Nanobody variants against a nuclear transport factor 2 family protein

The target is a nuclear transport factor 2 family protein from Negativicutes, possibly a single domain of it.

Target sequence: MLSLEERIQKLEDIRACEQLQYQYEYFLDHGYQGEGIASLFTEDGLWEIKGCGGTAQGHEAIKAHAVRLGKAIPWGQHNMMAPMVEISEDGQTATGSFCLVCLLTMTDDQGEDDAYVLVGKYKNKYTKVDGKWYFQELTGMIEKTAPWEKGWVKETLTRESW

Starting nanobody: EVQLVESGGGVVQPGGSLRLSCAASGFTFSDYDMSWVRQAPGKGPEWVSSIDYDGSYTLYADSVKGRFTISRDNSKNTLYLQMNSLRPEDTALYYCAKEFFPYIRLEYYSSQGTLVTVSS

Predicted starting complex, target first:
């Protein structure tokens, strides 16, 4: 049985890991702020998007990746939900998952805007450094994408899940 | 101006192989994910495979998994599709496409494509 102090620490650790995801959501939805996004990662942290999104390891690569992702997205809403966070036995690492439903305006090479929906999940690893939690690995997993008007069932060019 | 030129199509027997190529120009090829899309006669376009900008991830439609291999050579601005164990249902006009994460726009296909016919 955990002591009261141990129980409180575990809750604070879980909350801190969840807060990292919500801060990530904020930075994406407010201009893909690369400095803000990178600050959520350890110095060697990995940002990975499975489904041909590439990888970015370390703060400089993460900042560059944010710029690349934001070029064609003038507006987005990343809704992070259903957190499940587990703190390790020694309290120094954690794993977590989130569901994602994302609404996007995307601009093509011809300057045409259209609405898109993206559905996916995150599967993350966290580490505690000097009493603060960071992403060690932030892994996005794209499951469905489609133009809003067609949806992922009728859209013939939707990538299959990874 | 983005230009994508497909080649390597032809007529083959079932079980045969073909290698498609796509020559890209008018953009920084190594910055973009790329796809192969096909359109069978009388059907809408169908996603076949994708590869990310540095080649580190590949994705395949279930109908082609284990038979097709997508690859790219960023030094040559060229995308490839190795198609093995071809079946009559693979008969289609094949296009390459420039992706802008994570969606393929039909308007980015070349107007020509390369025709693959698998005779039964």

The target site combines a glycine-rich loop (Gly51 to Gly54), a helix bearing Arg68 and Lys71, a largely hydrophobic strand surface (Leu104, Met106, Tyr116, Leu118, Ile142, Thr145), acidic Asp108 and Asp109, and a tail from Glu155 to Trp162. Numbering is sequential along each chain and follows no antibody scheme. All structures here are computed, and each effect comes from comparing modelled interfaces, with nothing measured.

The first mutant, E99Y/Y109F, is predicted to weaken binding relative to the start. Binder Glu99 forms a salt bridge with target Arg159, while binder Tyr109 only grazes target Leu157. The mutant has no reliable pose, so the lost charge pairing is a plausible but unproven cause.

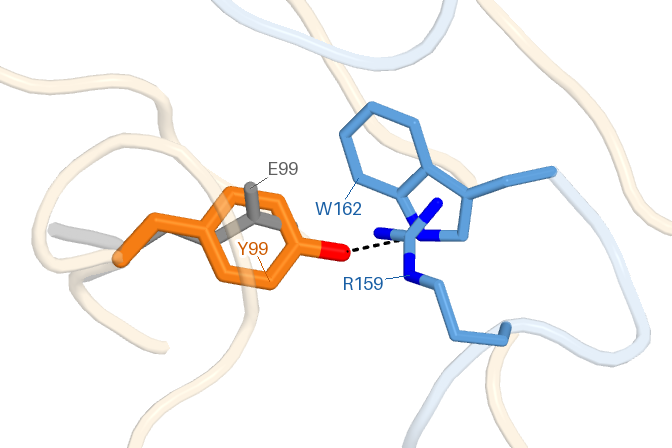
E99Y near target Arg159 and Trp162, with the old side chain gray, the new one orange and target residues blue. Here and below, any dashes link polar atoms that lie close in one sampled model; the text goes by what most predictions agree on, which may be fewer bonds.

S50L/E99Q, also made on the start, is predicted to be deleterious. Leucine adds bulk where binder Ser50 lightly touches target Cys52 and Arg159, and glutamine keeps the shape of binder Glu99 without its charge. Either could matter, and the new contacts are uncertain.

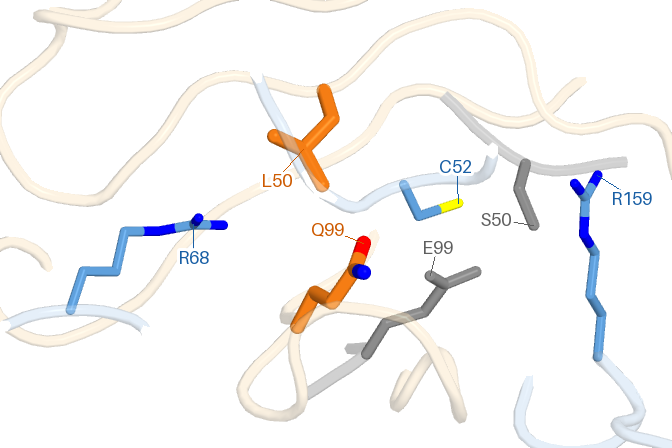
S50L and E99Q near target Cys52, Arg68 and Arg159.

P102I/Y103I is predicted to improve binding and becomes the best design so far. Compared with proline, binder Ile102 trades target Met106 and Leu118 for Cys52, Ile142 and Arg159, keeping Thr145. Binder Ile103 rests against target Tyr116 and Thr145 but gives up the tyrosine's hydrogen bond to Glu155. Removing proline may let the binder loop settle more closely.

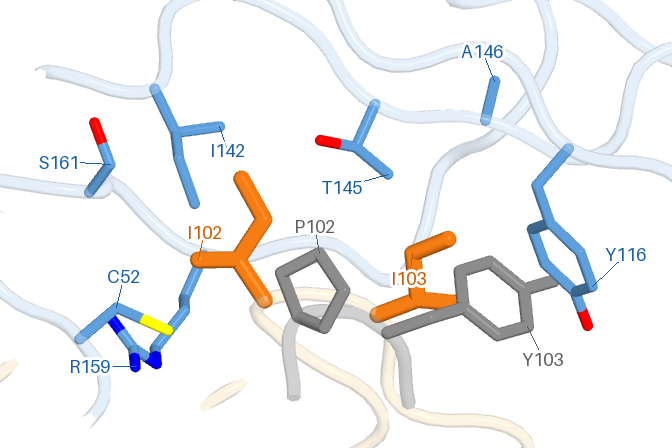
P102I and Y103I among target Cys52, Tyr116, Ile142, Thr145 and Arg159.

With Y32I/Y108D added, predicted binding is stronger, and both edits carry forward. Neither tyrosine has a steady target contact in the preceding design, nor does the new Ile32. Binder Asp108 lies against the target's own Asp108, where like charges should repel, so these contacts do not explain the gain.

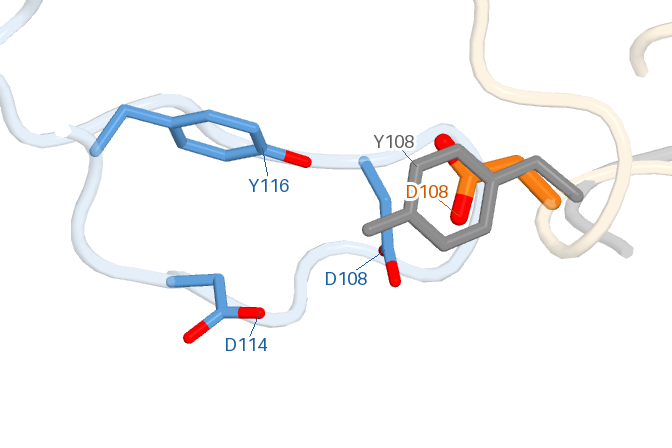
Y108D near target Asp108, Asp114 and Tyr116.

The predicted effect of D31E/I102P is negative. Binder Asp31 touches target Arg68 and forms a salt bridge with Lys71, whereas the longer glutamate holds neither. Binder Pro102 only brushes the target, losing the isoleucine's packing against Ile142 and Ser161. Both losses may contribute.

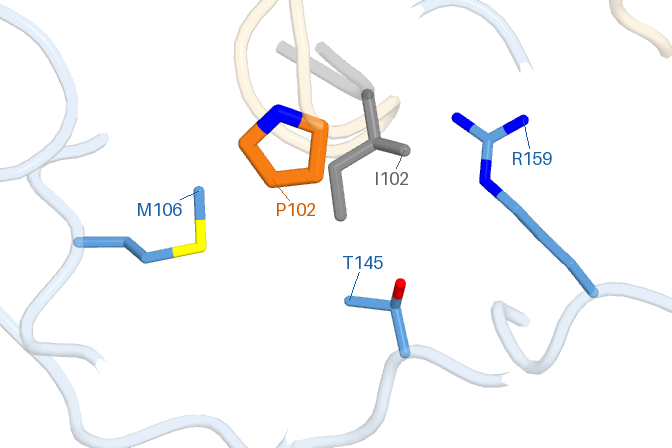
I102P near target Met106, Thr145 and Arg159, with the old binder laid onto the new pose.

K98H/I104M is predicted to impair binding severely. It replaces the binder lysine that pairs with target Asp109 and the isoleucine that sits against target Leu157. Histidine, usually uncharged, is probably a poor substitute in a salt bridge, though the mutant cannot be placed reliably.

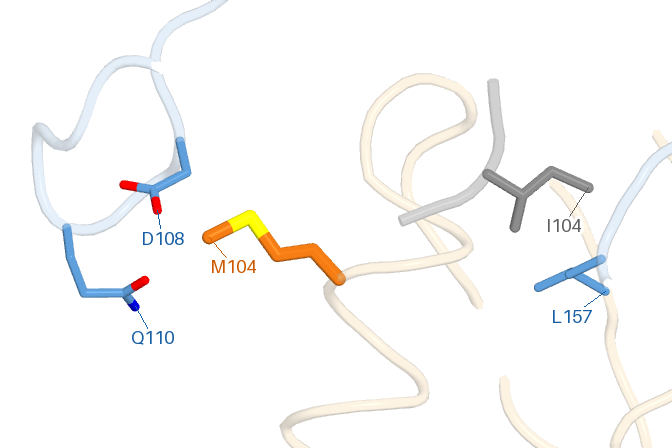
I104M near target Asp108, Gln110 and Leu157, with the mutant laid onto the earlier pose.

For Y57R/I104Y, predicted binding is much weaker. Arginine puts a charge where binder Tyr57 meets target Gly51, and tyrosine puts a large ring where binder Ile104 meets target Leu157. Without a dependable pose, the cause stays open.

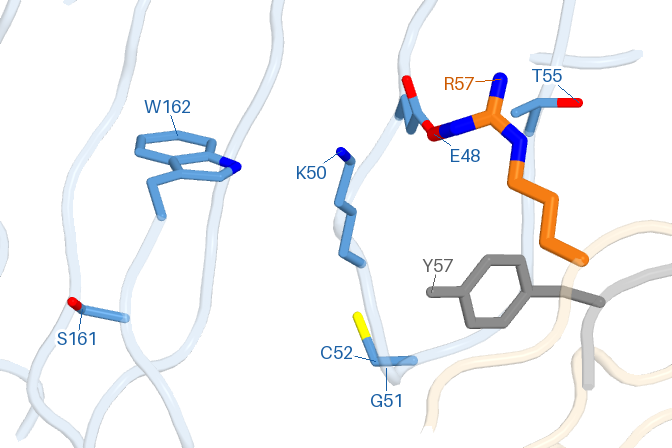
Y57R near target Glu48, Lys50, Gly51 and Trp162.

D52N/I103F is predicted to be strongly deleterious. Beforehand, binder Asp52 hydrogen bonds to the backbone of target Gly54, and binder Ile103 contacts target Met106, Tyr116 and Thr145. The mutant's placement is too uncertain to explain the result or implicate either edit alone.

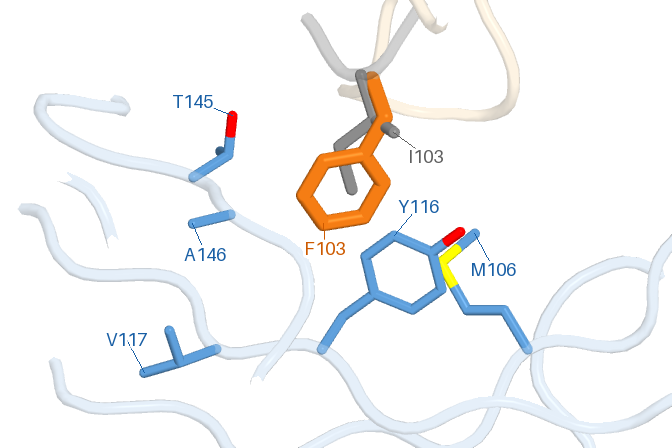
I103F near target Met106, Tyr116 and Thr145.

D33H/I102N/I103F is predicted to strengthen binding and is now the best design so far. Where isoleucine offers only packing, binder Asn102 hydrogen bonds to the side chain of target Thr145 and the backbones of Thr145 and Arg159. Its amide, both donor and acceptor, seems suited to linking strand and tail. Binder Phe103 leaves target Met106 and reaches Pro147 and Glu155, while binder His33 moves a backbone hydrogen bond from target Gly53 to Cys52. Phe103 also appears in the previous mutant, so the accompanying edits evidently matter.

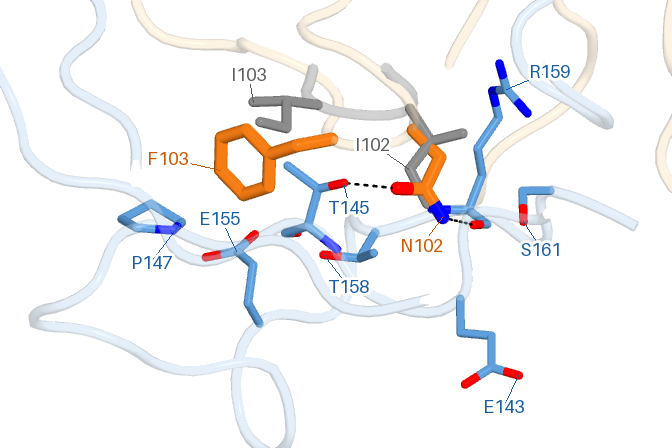
I102N and I103F among target Thr145, Pro147, Glu155 and Arg159.

S50D/N102H has a large negative predicted effect. Binder Ser50 and Asn102 both hydrogen bond to target Arg159 before the change, and no trustworthy pose emerges after it. Aspartate might seem a natural partner for arginine, but it may fit poorly here, or the histidine ring may disrupt the amide's network.

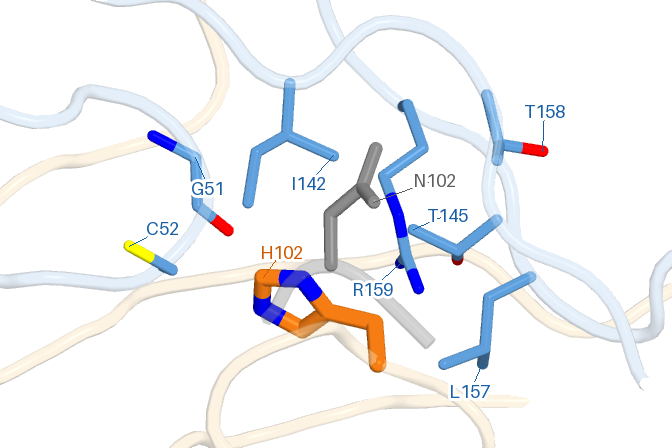
N102H near target Ile142, Thr145 and Arg159.

Predicted binding is weaker with N102T/I104T. Binder Thr102 keeps the backbone-to-backbone bond with target Arg159 but lacks the asparagine's other hydrogen bonds. Binder Thr104 loses the isoleucine's backbone bond and most of its contact with target Leu157. Together these suggest a looser hold on the tail.

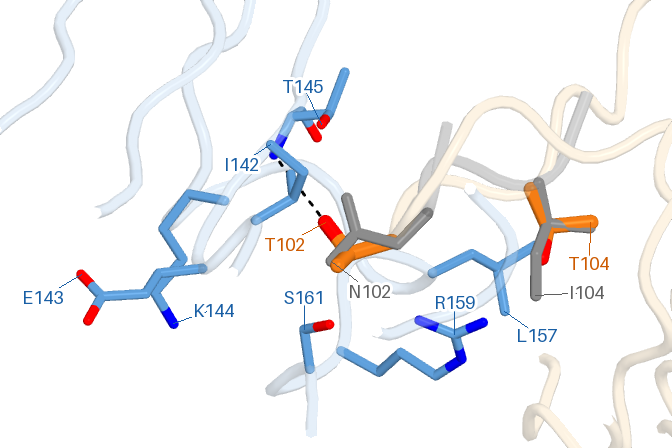
N102T and I104T near target Ile142, Thr145, Leu157 and Arg159.

N102P/F103Y, which restores two starting residues, is predicted to weaken binding greatly. Proline has neither a side-chain amide nor a backbone NH, so it cannot reproduce the asparagine's network with target Thr145 and Arg159. Tyrosine adds a hydroxyl to the ring beside target Glu155. The resulting contacts are unresolved.

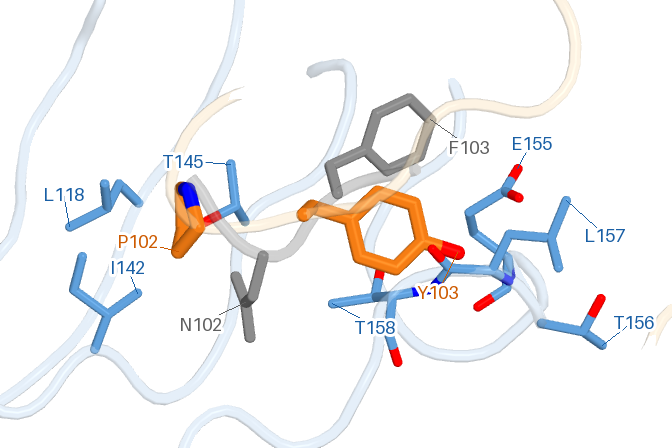
N102P and F103Y near target Ile142, Thr145 and Glu155, with the mutant laid onto the earlier pose.

For Y57N/E99R/F100Y, the predicted effect is strongly negative. The nanobody shifts, and its Arg99 pairs with target Glu160 in place of the glutamate's bridge to Arg159. Binder Tyr100 retains target Met106 but loses Ile73, Leu104 and Tyr116, and binder Asn57 exchanges packing against target Gly53 for a hydrogen bond to Thr55. The new polar contacts apparently do not compensate.

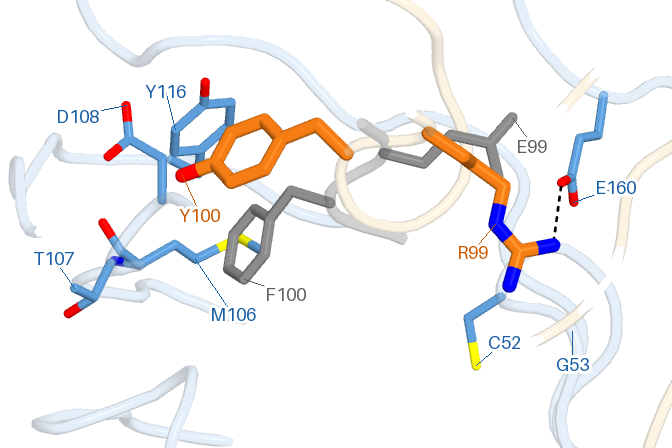
E99R and F100Y near target Met106, Tyr116 and Glu160.

D31E/N102P is predicted to impair binding sharply. The binder again moves, and its Glu31 loses the aspartate's salt bridge to target Lys71. Binder Pro102 lies against target Leu118, Ile142 and Thr145, but its hydrogen bonding is reduced to a backbone link with Arg159. Packing seems a poor replacement for the amide's bonds.

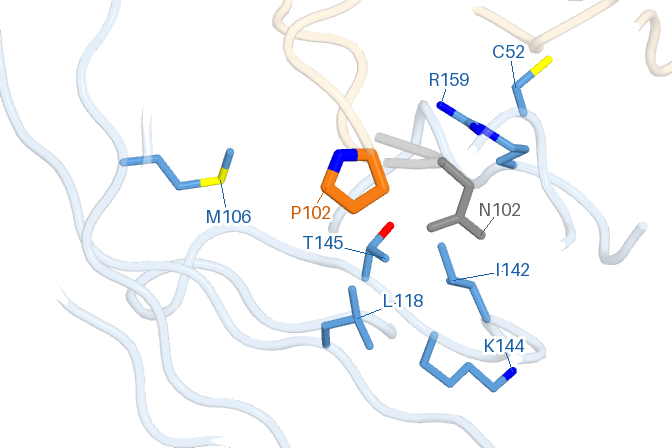
N102P among target Leu118, Ile142, Thr145 and Arg159.

H33D/D52N is predicted to be beneficial and gives the best design so far. Binder Asp33 returns the backbone hydrogen bond from target Cys52 to Gly53. Binder Asn52 touches target Gly53 more lightly than aspartate does, while binder Tyr53 gains contact there. These small changes do not clearly explain the gain, but they show that D52N is tolerated in this setting.

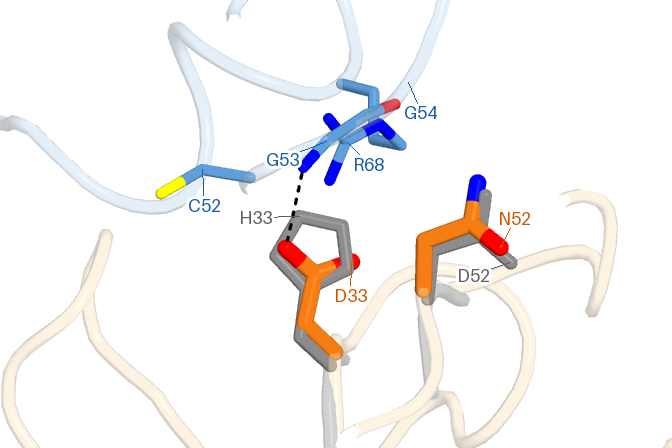
H33D and D52N near target Cys52, Gly53, Gly54 and Arg68.

With F100T/N102P, predicted binding is far weaker. Binder Phe100 spans target Ala72, Ile73, Leu104, Met106 and Tyr116, whereas the small threonine scarcely reaches Tyr116. Binder Pro102 swaps hydrogen bonds for contact with target Met106, Leu118 and Thr145. The loop probably loses a hydrophobic and a polar anchor at once.

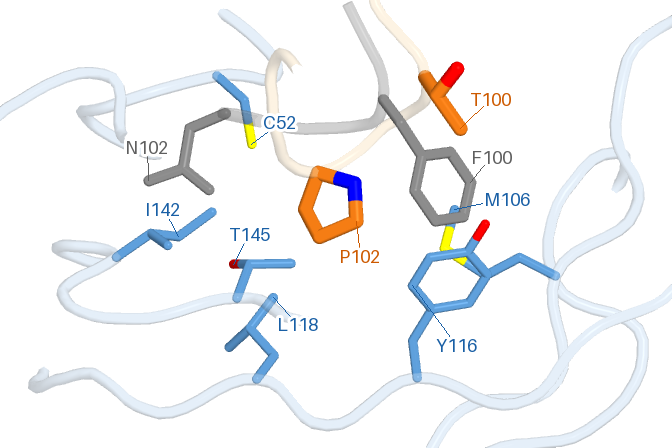
F100T and N102P near target Met106, Tyr116, Leu118 and Thr145, with the old binder laid onto the new pose.

N52Q/F103N is predicted to be highly deleterious. Binder Gln52 and Asn103 gain hydrogen bonds to the backbones of target Gly54 and Thr145, respectively. However, the phenylalanine's contacts with target Tyr116, Pro147, Glu155 and Leu157 disappear, as does binder Asp31's hold on the helix. These losses likely outweigh the new bonds.

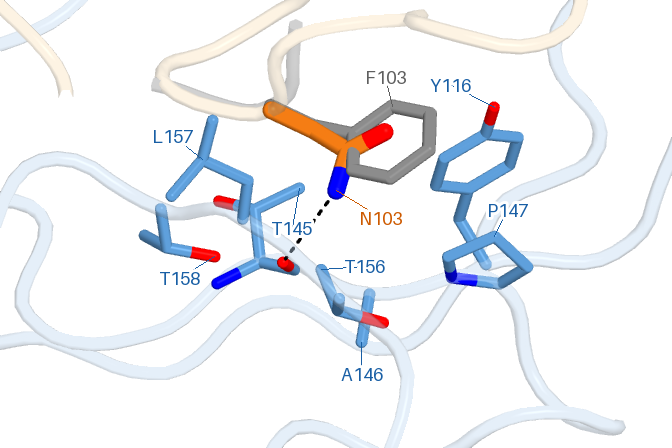
F103N near target Tyr116, Thr145, Pro147 and Leu157.

The best design overall is the H33D/D52N mutant. It differs from the start by Y32I/D52N/P102N/Y103F/Y108D, and its predicted binding is much stronger, with a confidently modelled interface.

Final nanobody: EVQLVESGGGVVQPGGSLRLSCAASGFTFSDIDMSWVRQAPGKGPEWVSSINYDGSYTLYADSVKGRFTISRDNSKNTLYLQMNSLRPEDTALYYCAKEFFNFIRLEDYSSQGTLVTVSS

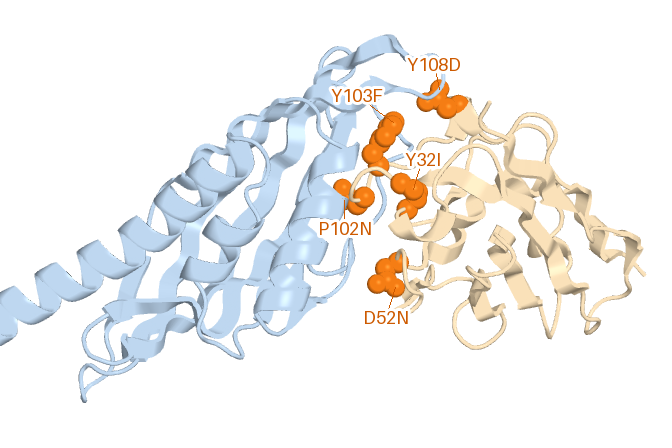
The final complex, with the target pale blue, the binder pale orange and side chains that differ from the start as orange spheres.

The predictions favor an interface carried by binder positions 98 to 104, although every mutant combines edits and individual roles remain inferences. Binder Phe100, Phe101 and Phe103 supply aromatic rings for the target's strand surface. Binder Asn102 provides a small amide that links target Glu143, Thr145 and Arg159, and binder Ile104 sets an aliphatic side chain against target Leu157. Around this core, the favored charges are binder Asp31, Lys98 and Glu99, facing target Lys71, Asp109 and Arg159, respectively, with a small serine at binder position 50.

The predictions disfavor combinations that put proline at binder position 102, remove the charge at 98 or 99, replace Ile104, or exchange the rings at 100 and 103 for small polar groups. They favor added hydrogen bonds where the hydrophobic packing is also preserved.